# Side-chain swaps in a minibinder against a hydrogenase subunit

The target was hydrogenase MvhADGHdrABC F420-non-reducing hydrogenase subunit B, from Candidatus Methanofastidiosa.

Target sequence: MKRRIICNEDFCIGCRLCEVHCNVKHSKSRDIILAYKYEKEKEPSRMTFEQKEQVCGSIVCMNCKDPLCIKACSMGAIKIEDGTVIIDTDRCVGCWMCVMVCPFGAIKRGDKKAFKCDHCHDEEVPICVLNCPNKALMYEAD

Starting binder sequence: NPDKEEALNRLSEMINMLDENVRRSNRMIRRLKRKKSKVGSSGSKKGRRLKYKIRVHKRAKRQHKELKKEFEEAYEEVEAQ

The predicted pose of the binder on its target:
């Protein structure tokens, strides 16, 4: 079962709120107002927004059937949990081999750790989809 | 107070981003309205599709404005401390 986030370019205006909410979801407060009032540092967004001319899109983890990132991680920090490829940041030592081997560029470098989209597996709908004002992002669970 | 100033800066950056997003929505709505005015029948498939797109962008613009207002209130709260 593959979870997929789809971007409909007809409705995307490049507002980047998807990156903001993704970052906030993985922050301490998990609240967009509190995060900007009180949190000085934020982890990188687990998705990458790109724009070329008039076309906008997002790069997220593809939940590969045979994930190269798992094979590359010597610390055993990357696992499949409930059909989702997850990085255990407590075990991650920041070697960034997973960043280098991901064919989609979906894994982000942070301060001494690697970060990737976990498809918000603890939510019914990914937070970026839920908080896209233009409804350009759509979620397909199968 | 450097912690206060840093918080005001972070909040201001979001307010500015949301303002730009409202401007982007306005530009898109204007473009779509021009396209719709060139359609001969308001009930055509193309006319209905353009009308729907305009409604989506207007809704998104309202959401950006509402979020901006929340950040402005937060900014005022921090500023008053």
């Amino acid at each position: 079962m593959k979870r997929r986030i789809i971007c409909n370019e007809d409705f995307c205006i490049g507002c980047r709120l998807c990156e903001v909410h993704c970052n906030v979801k993985h922050s301490k407060s998990r609240d967009i107002i509190l995060a900007y009032k009180y949190e000085k540092e934020k982890e990188p967004s687990r998705m990458t927004f790109e724009q070329k001319e008039q076309v906008c899109g997002s790069i997220v983890c593809m939940n590969c059937k045979d994930p190269l990132c798992i094979k590359a991680c010597s610390m055993g920090a990357i696992k499949i949990e409930d059909g989702t490829v997850i990085i255990d940041t407590d075990r991650c030592v920041g070697c960034w081999m997973c960043v280098m081997v991901c064919p989609f560029g979906a894994i982000k470098r942070g301060d001494k750790k690697a970060f990737k989209c976990d498809h918000c597996h603890d939510e019914e709908v990914p937070i970026c989809v839920l908080n896209c004002p233009n409804k350009a992002l759509m979620y397909e669970a199968d | 107070n450097p912690d206060k100033e840093e918080a005001l800066n972070r909040l201001s950056e979001m307010i500015n981003m949301l303002d730009e997003n409202v401007r982007r929505s306005n530009r898109m709505i204007r473009r779509l309205k021009r396209k719709k005015s060139k359609v001969g029948s308001s009930g055509s498939k193309k006319g209905r599709r353009l009308k729907y797109k305009i409604r989506v962008h207007k809704r998104a613009k309202r959401q950006h404005k509402e979020l901006k207002k929340e950040f402005e209130e937060a900014y005022e709260e921090v500023e008053a401390q």

All structures and outcomes here were computed, and none was measured in an assay.

Round 1. Swapping F to L at position 71 of the binder made the modelled interaction much weaker. In the starting design, which remained the parent, F71 on helix 2 rested against target I32, I33 and Y36. The variant could not be placed reliably, suggesting that leucine was a poor substitute for the broad ring on this hydrophobic patch.

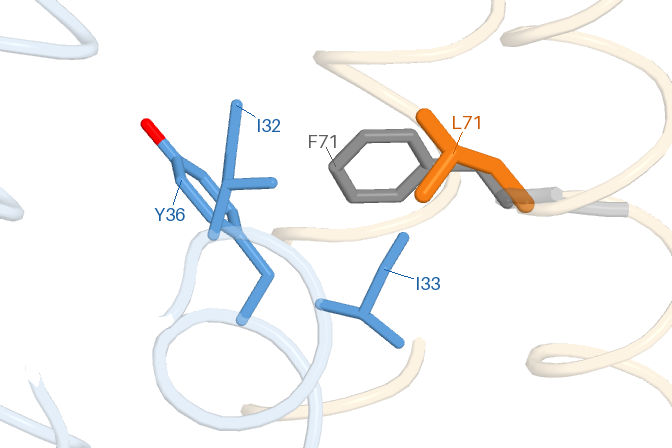
F to L at position 71, overlaid on the parent's pose, with the old side chain gray, the new one orange, and target I32, I33 and Y36 blue. In every panel, a dashed line is a polar contact in that particular model; a bond that most other predictions lack is treated as absent in the text.

Round 2. V to I at position 56 came out ahead in the prediction and was carried forward. Both side chains lay against target N134 from helix 2, but the binder shifted, and its R24 gained a contact with target G14. The extra carbon may have helped the binder settle more snugly.

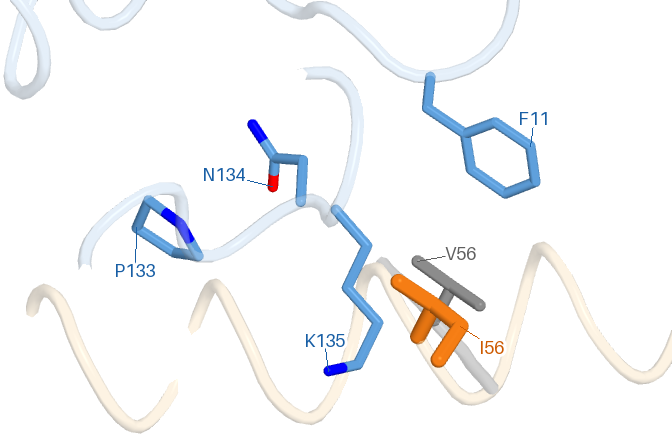
V to I at position 56, beside target F11, P133, N134 and K135.

Round 3. M to Y at position 14 was predicted to be strongly deleterious. M14, on helix 1, had nestled against target V20 and Y36, and no dependable binding mode emerged with tyrosine. A rigid ring probably could not fit where the flexible methionine had.

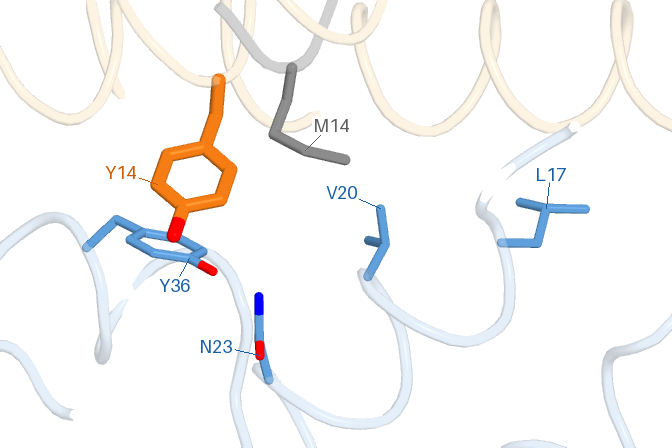
M to Y at position 14, among target L17, V20, N23 and Y36.

Round 4. Together, A to R at position 7, R to Q at position 10 and N to L at position 21 came out far behind in the prediction. On the parent's helix 1, A7 grazed target Y36 and K37, R10 hydrogen-bonded to the target backbone at Y36, K37 and E39, and N21 did so at C15. The variant's placement was uncertain. Losing those bonds was a plausible cause, but no single swap could be blamed.

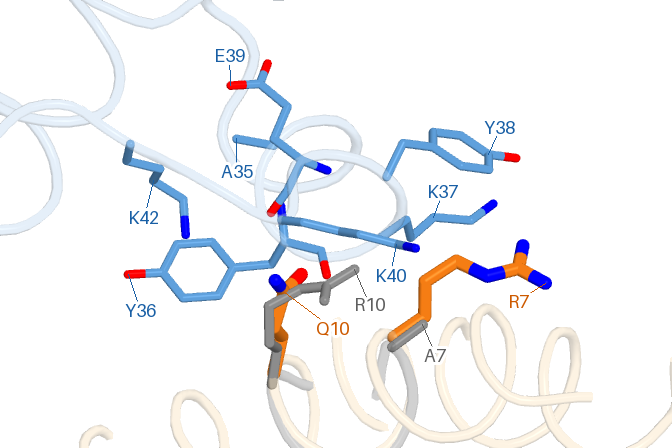
R to Q at position 10 and A to R at position 7, overlaid on the parent's pose near target Y36, K37 and E39.

Round 5. With E to M at position 77, the modelled interaction became much weaker. E77, on helix 2, had formed a salt bridge with target K37, which uncharged methionine could not supply. No trustworthy complex was obtained, so it was unclear whether that loss explained so large a drop.

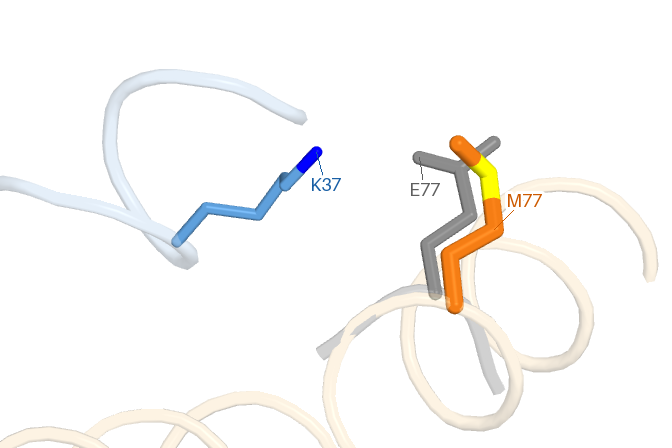
E to M at position 77, overlaid on the parent's pose beside target K37.

Round 6. E to S at position 77 was predicted to be deleterious. The salt bridge gave way to a faint contact with target K37, although binder H64 gained a contact with target P133. Serine cost less than methionine, so the missing charge could hardly account for both results alone.

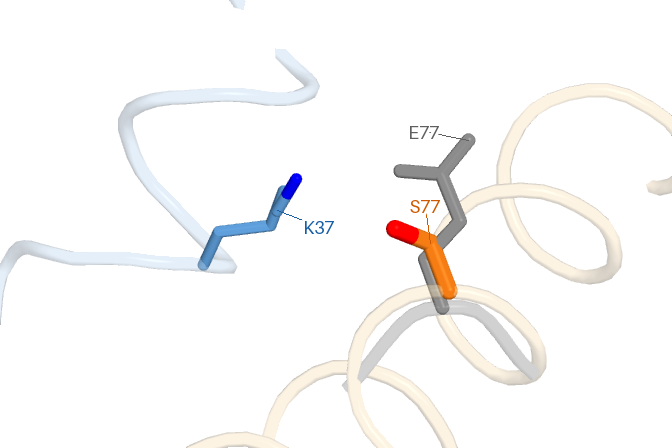
E to S at position 77, beside target K37.

Round 7. A to V at position 60 fell far behind the parent in the prediction. The methyl group of A60, on helix 2, had sat against target P133 and N134. The variant found no convincing fit, perhaps because there was no room for a branched side chain.

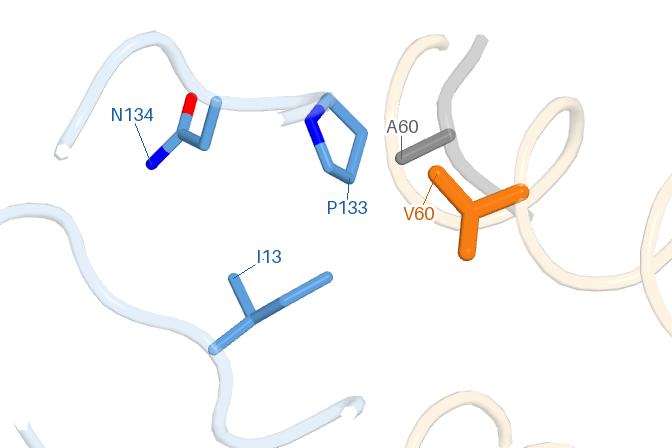
A to V at position 60, facing target I13, P133 and N134.

Round 8. L to Q at position 11 greatly weakened the modelled interaction. Leucine, on helix 1, had touched target Y36 and K37. Glutamine kept only the latter contact, and binder L67 also lost target L17. A polar amide appeared to be a poor partner for the tyrosine ring.

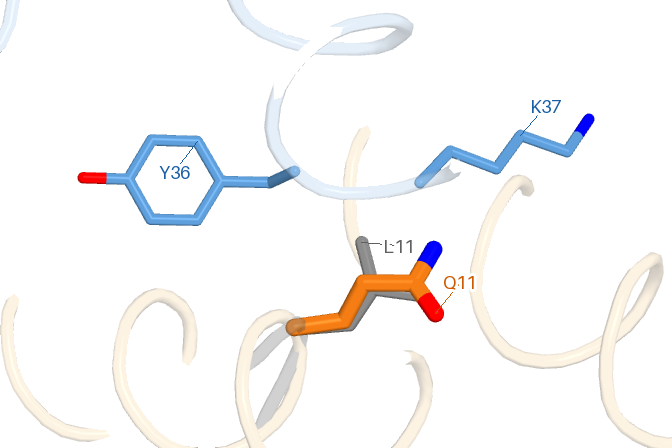
L to Q at position 11, beside target Y36 and K37.

Round 9. E to K at position 70 was predicted to be beneficial, and it joined I56 in the parent. Glutamate, on helix 2, had scarcely reached target I33, whereas lysine lay against it. Lysine's longer hydrocarbon stem may have suited this nonpolar neighbour, though the reversed charge could also have mattered.

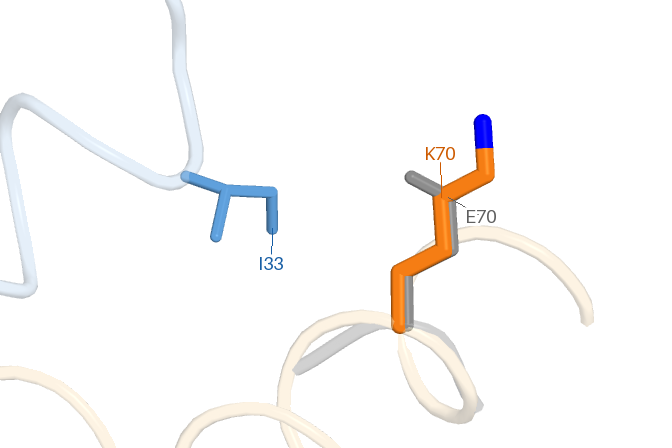
E to K at position 70, beside target I33.

Round 10. Q to I at position 63, H to Q at position 64 and E to W at position 77 jointly strengthened the modelled interaction, and all three helix 2 swaps entered the parent. I63 kept the contact with target P133, Q64 only brushed target C15 and L17 where histidine had packed, and W77 lay against target K37 in place of the salt bridge. Binder L18 gained target L17, while binder L11, M28 and H57 lost target K37, I13 and F11, respectively. Nonpolar surfaces against the proline ring and lysine stem may have outweighed the losses, but the swaps' contributions could not be separated.

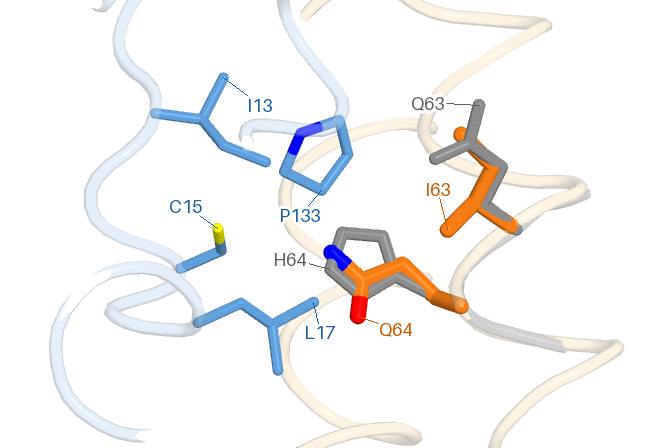
H to Q at position 64 and Q to I at position 63, near target I13, C15, L17 and P133.

Round 11. F to Q at position 71 was predicted to be highly deleterious. Without the ring against target I32, I33 and Y36, the binder had no well-defined placement. Both nonpolar leucine and polar glutamine had now fared badly, which pointed to a need for a large hydrophobic face.

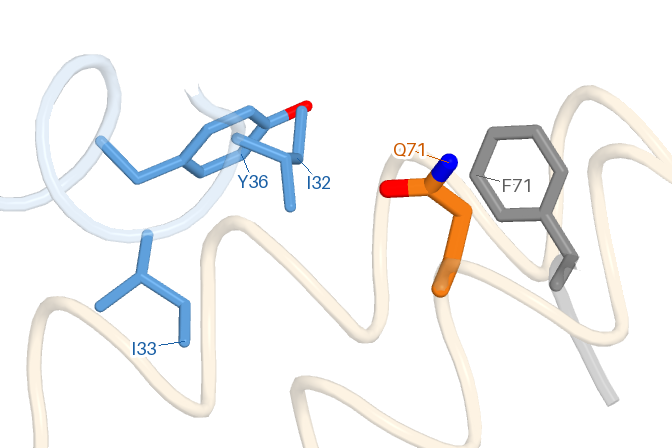
F to Q at position 71, facing target I32, I33 and Y36.

Round 12. Combining L to I at position 18, A to L at position 60 and K to E at position 70 left the modelled interaction far weaker. In the parent, L18 on helix 1 met target L17, A60 met target P133 and N134, and K70 now only skimmed target I33. The variant gave no reliable structure. Crowding at position 60 would agree with round 7, but the set also undid round 9, so the cause stayed unresolved.

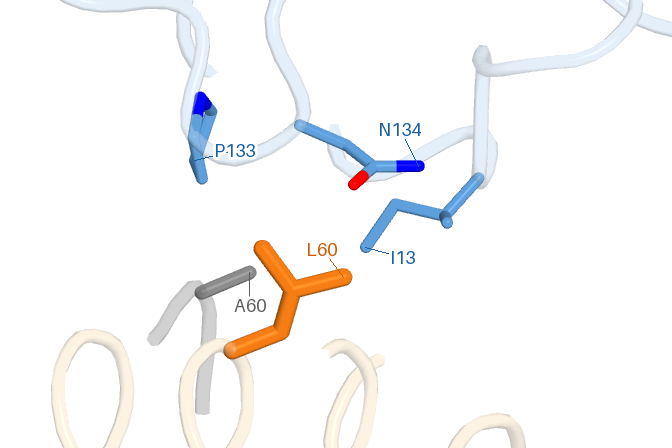
A to L at position 60, facing target I13, P133 and N134.

Round 13. I to V at position 56 came out behind in the prediction. In this parent, isoleucine reached target F11, N134 and K135, and the shorter valine lost K135. Together with round 2, this suggested that the extra carbon improved the fit.

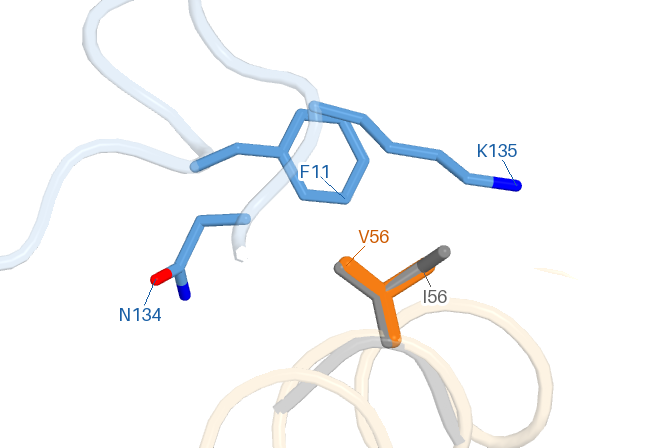
I to V at position 56, beside target F11, N134 and K135.

Round 14. Reverting I to V at position 56, Q to H at position 64 and W to E at position 77 weakened the modelled interaction. H64 again packed against target C15 and L17, and E77 regained its salt bridge with target K37. Binder M28 and H57 also recovered their contacts. However, V56 and binder R59 no longer packed against target K135, and binder L18 lost target L17. Since V56 alone had been unfavorable, the result said little about the other two swaps.

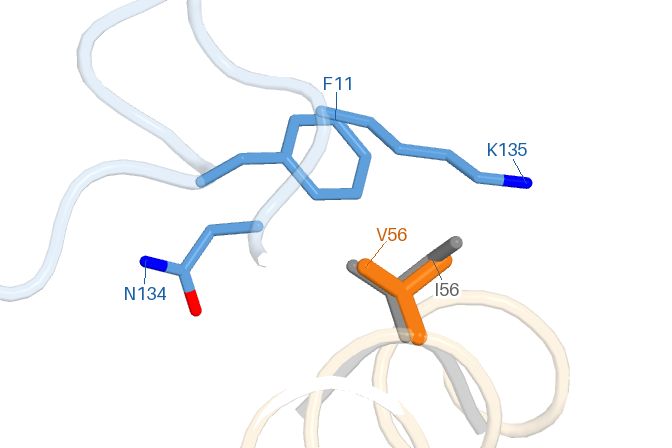
I to V at position 56, with target F11, N134 and K135.

Round 15. A to D at position 60 was predicted to be severely deleterious. No credible arrangement was found once aspartate replaced the methyl group beside target P133 and N134. Burying a charge may have hurt, but added bulk was the feature shared with valine and leucine.

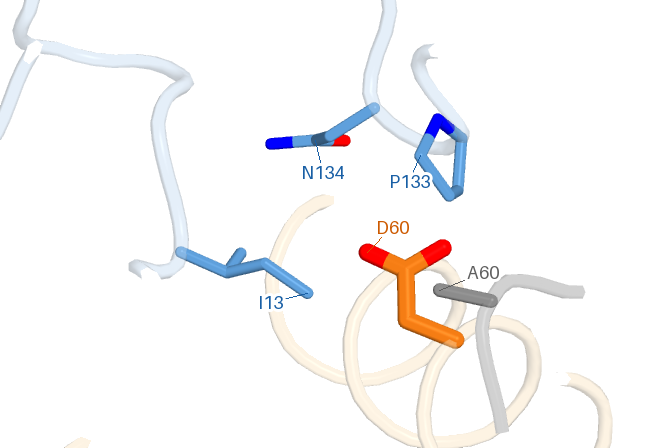
A to D at position 60, facing target I13, P133 and N134.

Round 16. L to M at position 11 came out behind the parent in the prediction. Methionine kept the contact with target Y36, and binder Q64 gained one with target L17, so the contacts did not explain the decline. Leucine's branched shape may have fitted better than either methionine or glutamine.

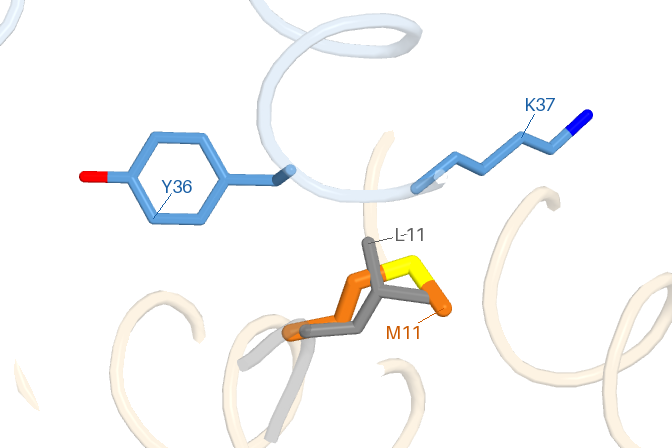
L to M at position 11, beside target Y36 and K37.

Round 17. A to E at position 7 made the modelled interaction much weaker. Alanine had lightly touched target Y36 and K37, and glutamate grazed only K37. Binder E6 lost its salt bridge with target K40, while binder L18 and A60 lost target L17 and N134, respectively. These scattered losses suggested that the larger, charged side chain disturbed the seating of both helices.

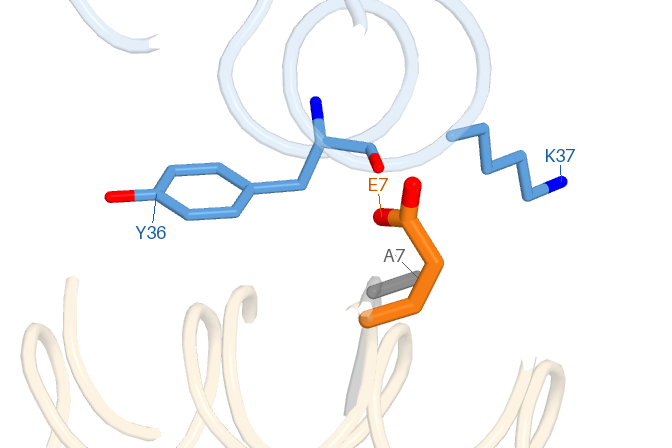
A to E at position 7, with the parent overlaid on the variant's pose near target Y36 and K37.

The best design was the parent established in round 10, which came out far ahead of the start in the prediction and had a confidently modelled interface. It carried I56, I63, Q64, K70 and W77.

Final binder sequence: NPDKEEALNRLSEMINMLDENVRRSNRMIRRLKRKKSKVGSSGSKKGRRLKYKIRIHKRAKRIQKELKKKFEEAYEWVEAQ

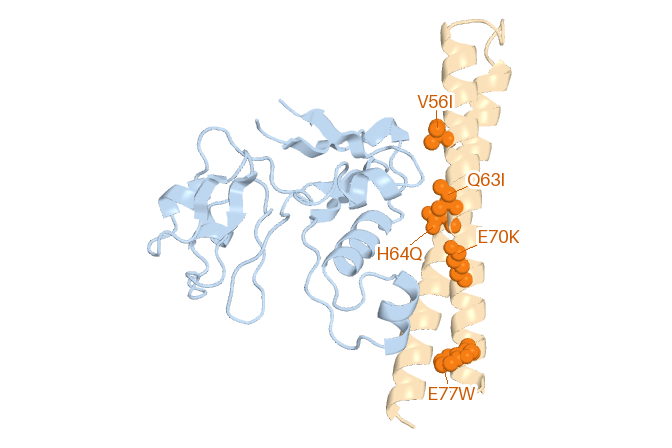
The final complex, with the target pale blue, the binder pale orange, and side chains that differ from the start as orange spheres.

The predictions favored a binder that covered the target's nonpolar surface with closely fitted side chains: aromatic F71 on target I32, I33 and Y36, flexible M14 on target V20 and Y36, and L11 on target Y36. Along the target loop from P133 to K135, they preferred a small alanine at binder position 60 and isoleucine over valine at 56. Lysine was preferred to glutamate at 70, while I63, Q64 and W77 were supported only as a group. Polar contacts, never tested singly, completed the interface: binder R10, N21, R24 and R59 bonded to the target backbone, binder D3 and E6 paired with target K40, and binder K53 paired with target D10. The swaps to avoid, by these predictions, were larger residues at 60, leucine or glutamine at 71, tyrosine at 14, glutamine or methionine at 11, glutamate at 7, and methionine or serine at 77.